Engineer: The target is a macro domain-containing protein from Bacillota, with this sequence: MTQIIYLKGDATNPIAKGNKIIAHICNDAGGWGKGFVLAISRKWKQPEKEYRKWYRDKNNFKLGEVQLVPVLNYISVCNMIGQKGTKTGSKGAPIRYEAVESCLEKLAEIAKEQQASIHMPRIGCGLAGGKWELIEPIIRKTLTVKGVAVYIYDFD

The starting design is an 85-residue minibinder: NPRLRRIATLMSEIIMKFKKRGAAEKDIQILKNYLIKYVDERLKPNPDKALMKKIALEHAKHARKVGTPPEILKLIKEVEKLANQ

Backbone model:
């Protein structure tokens, strides 16, 4: 069983050495106004700017796709399109578990190439309506069984 | 291992609570360094569990020197309890 490191803290202030990727779930509707994305924008403007450009250009902007945005020499932010829209509708919560899995598969390849650790909040569990008991196994399946170090941050 | 996972979580919570209370930055950095060393060892293919125990107890020892307000002391005692199991 590979290990996920659970910490109290802010995922935008990761505590590991070496290259680090901060990963989080984005919607497919161009929204960047609530939740963890605000913590990102308070520290770095480029991830929001690149996400908005990606949405405007519509170049491969869809569920299961990722965008890596460097913010410091050793830190990048990965915007992962893992939810449909921003609100619960007749088809249930915005989260799309298959899209999250596809995003994390792509993230695993990036992390291996860069020898980077992955730093995340409890992705998909806020307004996206996801359940951690469903997301954690996906993280293990895609990242930790492949030797990628994963840190989960509980801010409050 | 749930015990080892919980120790790291407690060590990080102690740091967060001291930071919120305005503890000196040098003390925050010392506690962070212990947490980093603990997690680095835990992530090795063959972690040295005796070393991990020593690191966790040194973190707790330094945390006691920083201060023992009731909510933080409770966390420190839990680190010590779990590390000694």
């Amino acid at each position: 069983m590979t290990q996920i490191i659970y910490l109290k803290g802010d995922a935008t202030n990761p505590i590991a050495k070496g290259n680090k990727i901060i990963a989080h779930i984005c919607n497919d509707a161009g929204g960047w106004g609530k939740g963890f994305v605000l913590a990102i924008s308070r520290k770095w403007k480029q991830p929001e700017k690149e996400y908005r450009k990606w949405y405007r250009d519509k170049n491969n902007f869809k569920l299961g796709e990722v965008q890596l945005v460097p913010v410091l020499n050793y830190i990048s932010v990965c915007n992962m399109i893992g939810q449909k829209g921003t609100k619960t509708g007749s088809k249930g919560a915005p989260i799309r578990y298959e899209a999250v899995e596809s995003c994390l598969e792509k993230l695993a390849e990036i992390a291996k190439e860069q020898q980077a650790s992955i730093h995340m909040p409890r992705i998909g569990c806020g307004l996206a309506g996801g359940k951690w008991e469903l997301i954690e196994p996906i993280i293990r399946k895609t990242l930790t069984v492949k030797g990628v170090a994963v840190y989960i941050y509980d801010f409050d | 291992n749930p015990r080892l996972r919980r120790i790291a979580t407690l060590m990080s919570e102690i740091i967060m609570k001291f930071k919120k209370r305005g503890a000196a930055e040098k003390d925050i950095q010392i506690l962070k360094n212990y947490l980093i060393k603990y997690v680095d060892e835990r992530l090795k293919p063959n972690p040295d569990k005796a070393l991990m125990k020593k690191i966790a107890l040194e973190h707790a020892k330094h945390a006691r020197k920083v201060g023992t307000p009731p909510e933080i002391l409770k966390l420190i005692k839990e680190v010590e309890k779990l590390a000694n199991q």

How does it sit?

Analyst: None of these binders has been made or tested, so structures and binding effects alike are predictions. Binder helix 1 lies along a target strand, with T9 and S12 hydrogen-bonding to the backbone of target Y6 and K8, respectively. From helix 2, L35, I36, V39 and L43 cover a largely hydrophobic target patch that includes I5, L7, I15 and Y151.

Engineer: Binder E13, in helix 1, rests against target K8. Is the E13H mutant predicted to lose affinity?

Analyst: Yes, a great deal, and it has no reliable modelled pose. Glutamate's negative charge probably suits the nearby lysine in a way that a mostly neutral histidine cannot.

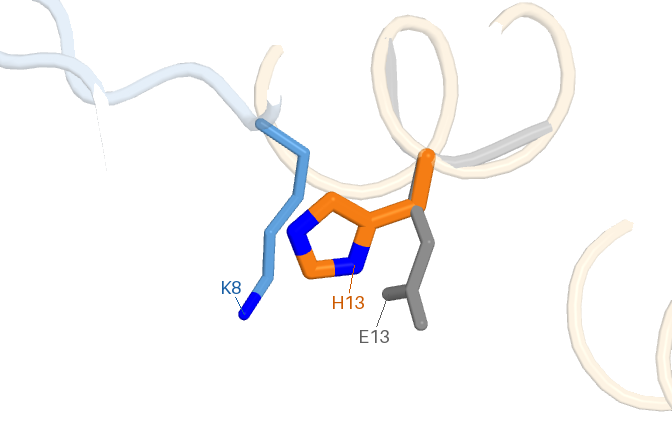
E13H is overlaid on the earlier pose near target K8, with the old side chain gray, the new one orange and target residues blue. Here and below, any dashes link polar atoms that lie close in one sampled model; the text counts only contacts that most of the models share.

Engineer: Binder R42, in helix 2, hydrogen-bonds to target Q3 and touches target I5. Is R42Y expected to bind worse?

Analyst: No, far better, and it becomes the best design so far. Tyrosine gives up the hydrogen bond but stays against target I5, where its ring may offer a better hydrophobic surface. Binder R5 now reaches target Q3 and binder K32 meets target I15, while binder T9 loses contact with target K8.

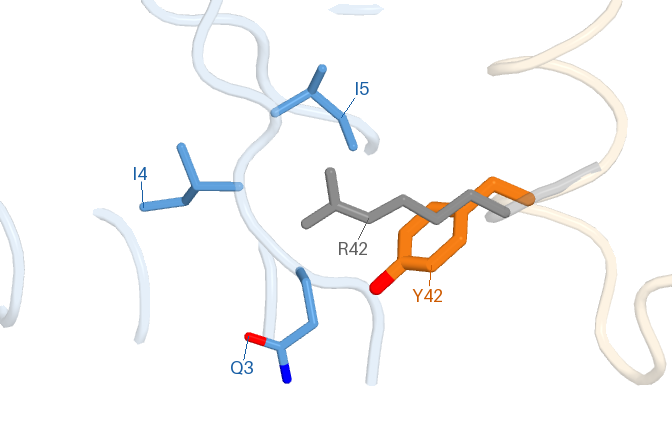
R42Y is shown with target Q3, I4 and I5.

Engineer: With Y42 carried forward, binder R5 in helix 1 lies against target Q3 and I5. Does R5Q hurt predicted binding?

Analyst: No, it is essentially unchanged, so R5 stays. Glutamine instead touches target Y6 and hydrogen-bonds to its backbone, apparently an even trade.

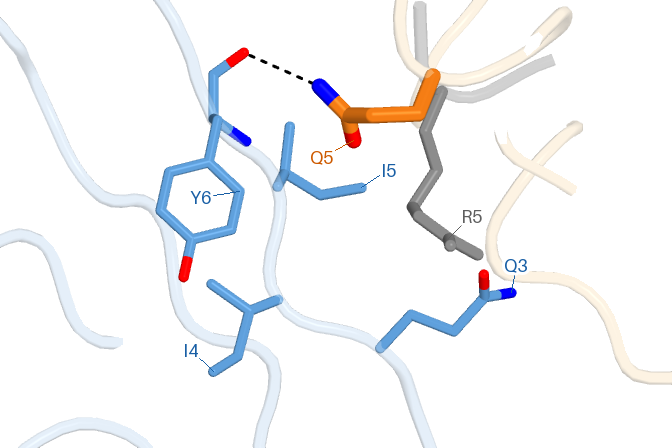
R5Q is shown with target Q3, I4, I5 and Y6.

Engineer: R5K+Y42N replaces that same arginine and the tyrosine on target I5. Can you tell me whether it improves or worsens modelled binding?

Analyst: It worsens it. The new lysine and the backbone of binder N42 both hydrogen-bond to target Q3, which binder L43 now touches too. However, the ring's contact with target I5 is gone, and the lysine sits near the like charge of target R140. Either could be responsible.

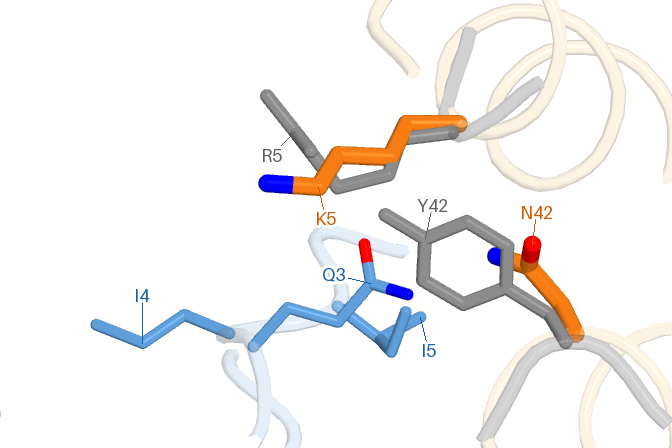
R5K+Y42N is shown with target Q3, I4 and I5.

Engineer: Binder L35 nestles against target L7 and I15. Tell me whether L35F should bind better or worse than the best design so far.

Analyst: Worse, by prediction. Phenylalanine keeps both partners. Binder I36 picks up target A16, and target Q3 gains binder L43 but loses binder R5. These contacts don't clearly explain the drop, though the larger ring may shift how the helices sit.

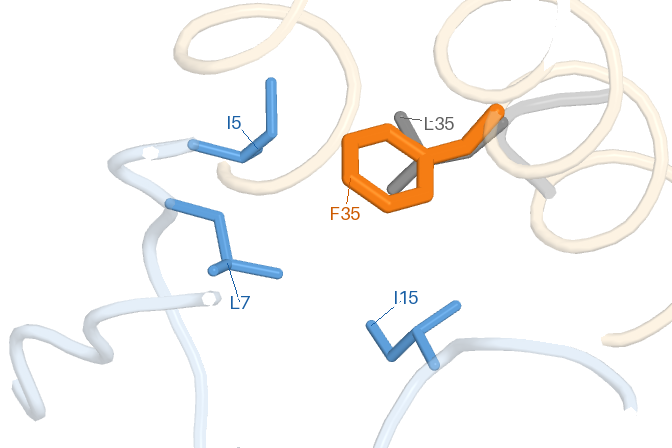
L35F is shown with target I5, L7 and I15.

Engineer: Binder K19, in helix 1, grazes target N13, and binder L43 leans on target I5. Does K19N+L43I lose predicted affinity?

Analyst: Yes, it does. The asparagine has no lasting contact, and the isoleucine only brushes target I5 and Y151. Looser packing at position 43 is a plausible cause, but the two substitutions cannot be separated here.

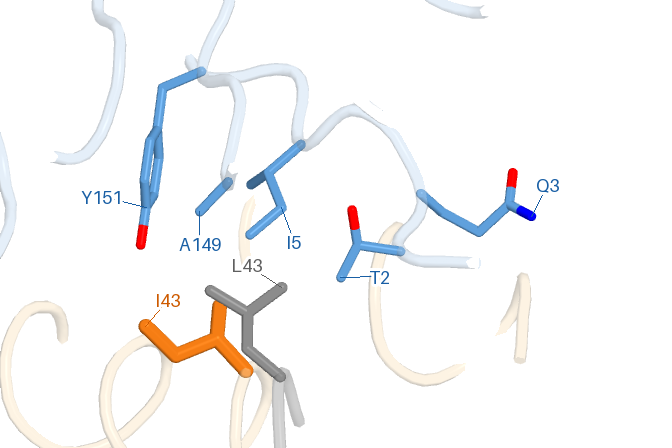
L43I is shown with target residues including Q3, I5 and Y151.

Engineer: R5T+K32Q changes the arginine on target Q3 and I5, and the helix 2 lysine on target I15. Is this mutant expected to bind worse?

Analyst: No, about equally, and neither substitution is kept. Threonine only skims target Q3 and I5, and glutamine just reaches target N13. That suggests neither long, positive side chain is essential.

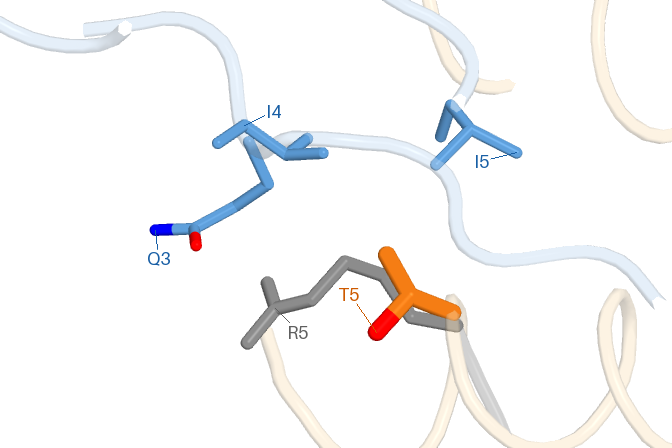
R5T is shown with target Q3, I4 and I5.

Engineer: Binder L51 in helix 3 and N84 in helix 4 make no regular contact with the target. Does L51K+N84A hurt computed binding?

Analyst: No, it is essentially unchanged, and the pair is not carried forward. The new residues also stay off the target, which likely explains the indifference.

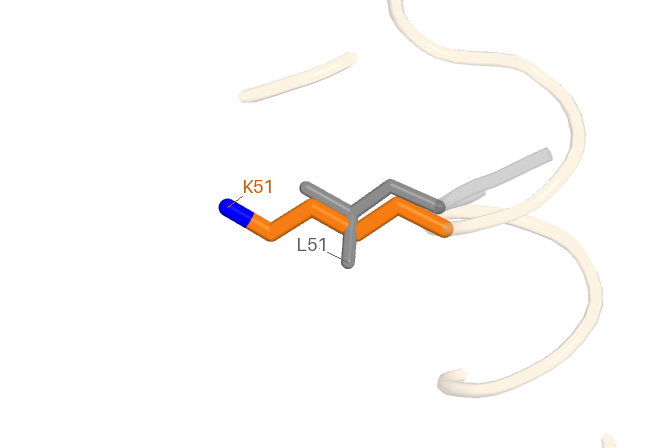
L51K is shown, with no target residue close enough to draw.

Engineer: Back at binder R5, beside target Q3 and I5, can you tell me whether R5L improves or worsens predicted binding?

Analyst: It worsens it greatly, leaving no trustworthy pose from which to read contacts. Since glutamine and threonine are tolerated, lost charge alone is an unlikely cause. The position may need a polar side chain.

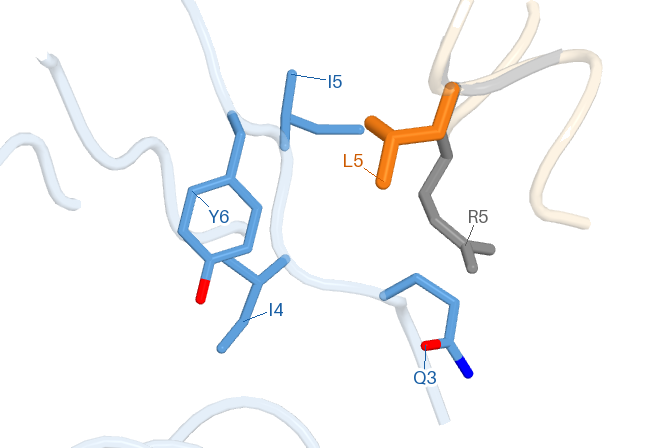
R5L is overlaid on the earlier pose near target Q3, I4, I5 and Y6.

Engineer: Binder V39 sits against target I5 and Y151. Tell me whether V39Y leaves modelled binding better or worse than the best design so far.

Analyst: Far worse, and the binder's placement becomes uncertain. Valine lies in the midst of the hydrophobic patch, where there is probably no room for a tyrosine ring.

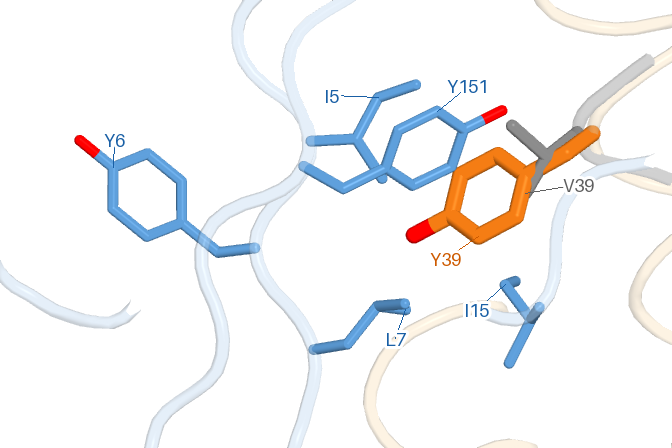
V39Y is shown with target I5, Y6, L7, I15 and Y151.

Engineer: V39I adds just one carbon to that valine on target I5 and Y151. Is it predicted to lose affinity?

Analyst: No, affinity looks preserved, and V39 stays. Isoleucine keeps both partners and reaches target L7, while binder L35 loses hold of that residue. The extra carbon seems to redistribute packing without adding to it.

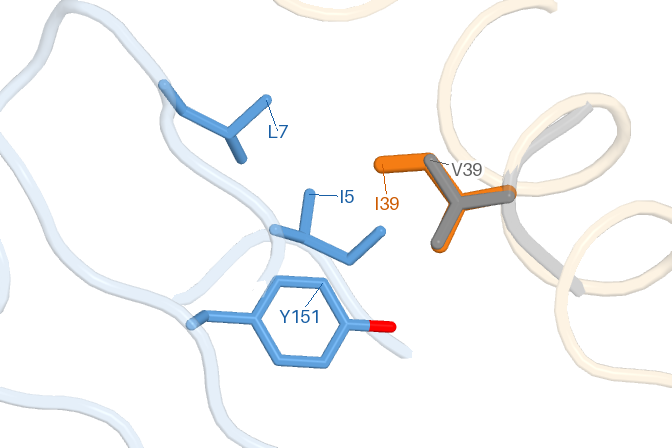
V39I is shown with target I5, L7 and Y151.

Engineer: R5L+L43M alters the arginine on target Q3 and I5 together with the leucine on target I5. Is it expected to bind worse?

Analyst: Yes, far worse, with no dependable pose. R5L alone already does comparable harm, so methionine evidently fails to rescue it, and its own effect remains unknown.

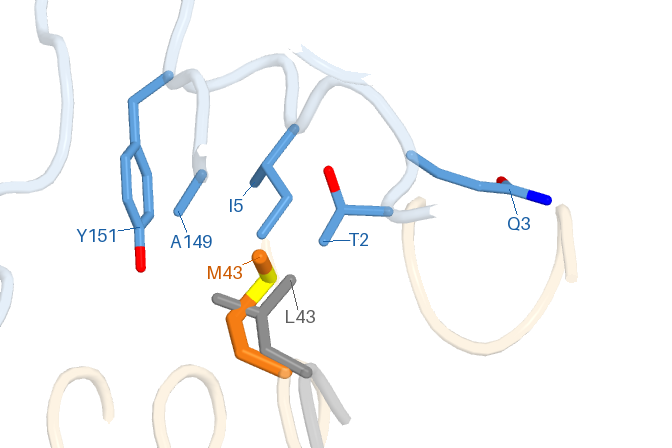
L43M is shown with target residues including Q3, I5 and Y151.

Engineer: Binder K19 only brushes target N13, and binder K37, in helix 2, has no steady partner. Does K19E+K37D hurt predicted binding?

Analyst: No, it helps, and both substitutions join Y42 in the best design so far. Binder D37 forms a salt bridge with target K17, binder I36 gains target A16, and binder E19 makes no lasting contact. The bridge is the likeliest reason, but neither substitution appears alone, and the more negative overall charge may also matter.

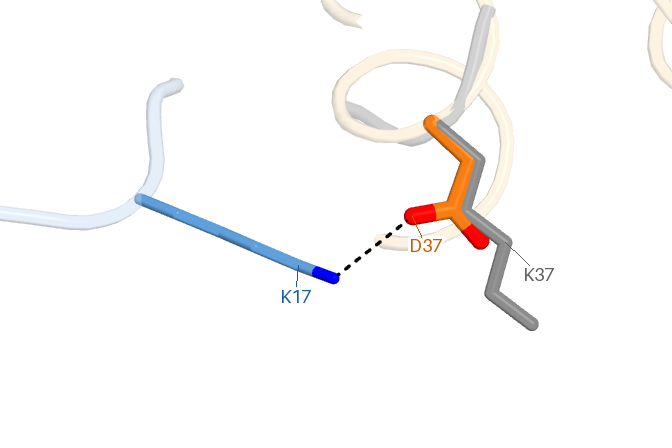
K37D is shown with target K17.

Engineer: In that design, binder K32 rests on target I15. Can you tell me whether K32W improves or worsens computed binding?

Analyst: It worsens it sharply. Tryptophan touches target N13 and I15, and binder V39 also gains target I15. But binder L35, I36 and V39 lose target L7, A16 and I5, respectively. The bulky ring probably levers helix 2 out of its close fit.

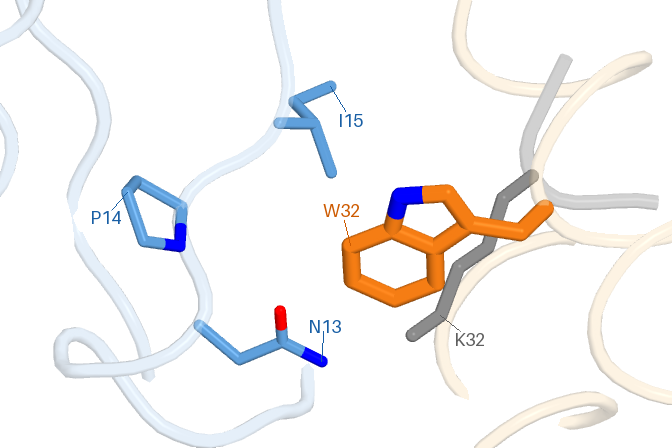
K32W is shown with target N13, P14 and I15.

Engineer: Binder V39 and L43 share target I5, and the valine also meets target Y151. Tell me whether V39L+L43K is predicted to bind better or worse than the best design so far.

Analyst: Worse. Binder L39 keeps valine's partners and takes target L7 from binder L35, while binder K43 only grazes target K17 and Y151. The neutral V39I makes the same exchange, so I suspect the lysine, which trades hydrophobic packing for a positive charge near target K17. The leucine could still contribute.

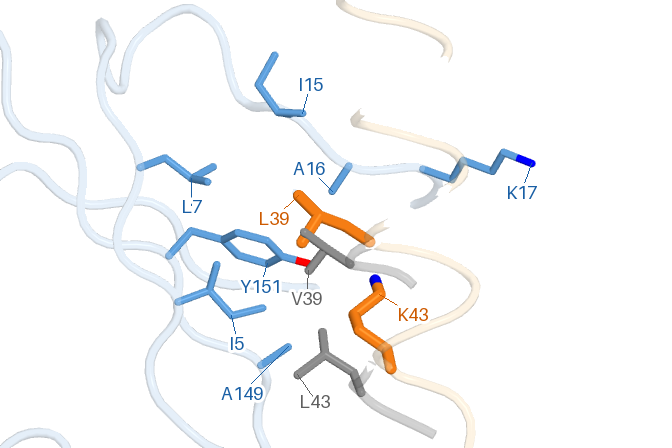
V39L+L43K is shown with target residues including I5, L7, K17 and Y151.

Engineer: K32T shortens the binder side chain lying on target I15. Does this mutant lose predicted affinity?

Analyst: No, it is preserved, and K32 stays. Threonine still touches target I15, suggesting that a modest, uncharged side chain is enough there.

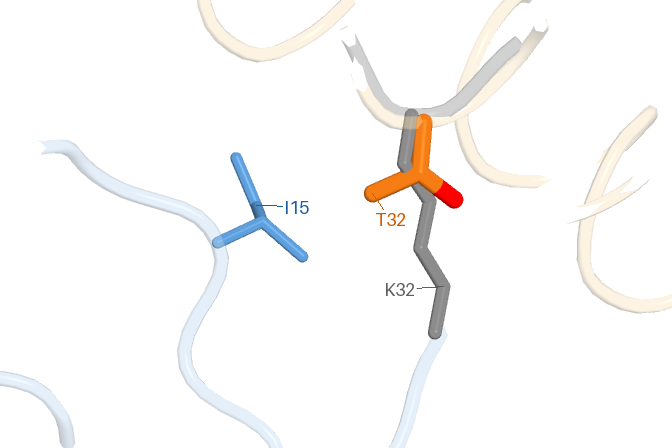
K32T is shown with target I15.

Engineer: Which design comes out best overall?

Analyst: The one carrying K19E+K37D+R42Y, which has a confidently modelled interface and is predicted to bind far better than the start: NPRLRRIATLMSEIIMKFEKRGAAEKDIQILKNYLIDYVDEYLKPNPDKALMKKIALEHAKHARKVGTPPEILKLIKEVEKLANQ

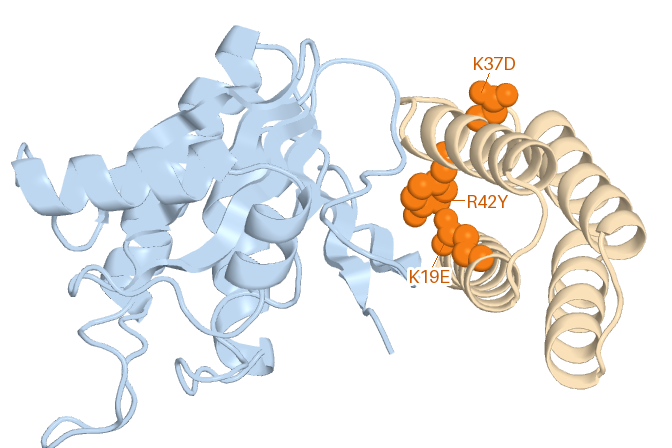
The whole final complex is shown with the target pale blue, the binder pale orange and the side chains changed by K19E+K37D+R42Y as orange spheres.

Engineer: So what does this target want from a binder?

Analyst: The predictions favor a closely fitted hydrophobic face on helix 2, covering target I5, L7, I15 and Y151. On the binder, that means leucine at 35, valine or isoleucine at 39, and tyrosine at 42, the clearest single gain. Binder I36 and L43 complete the face, though the first is never varied and the second changes only alongside other positions.

On helix 1, they favor glutamate at 13 beside target K8 and a polar residue at 5. Binder T9 and S12 hold the target's backbone, and binder M16 lies against target K8 and D156, though no mutant probes their importance. Aspartate at binder position 37, facing target K17, is favored in combination with glutamate at binder position 19. Binder position 32 accepts lysine, threonine and apparently glutamine.

The predictions argue against histidine at binder position 13, leucine at 5, and probably lysine at 43. They also disfavor the aromatic residues tried at 32, 35 and 39: a ring suits position 42, but seems to crowd the fit earlier in the same helix.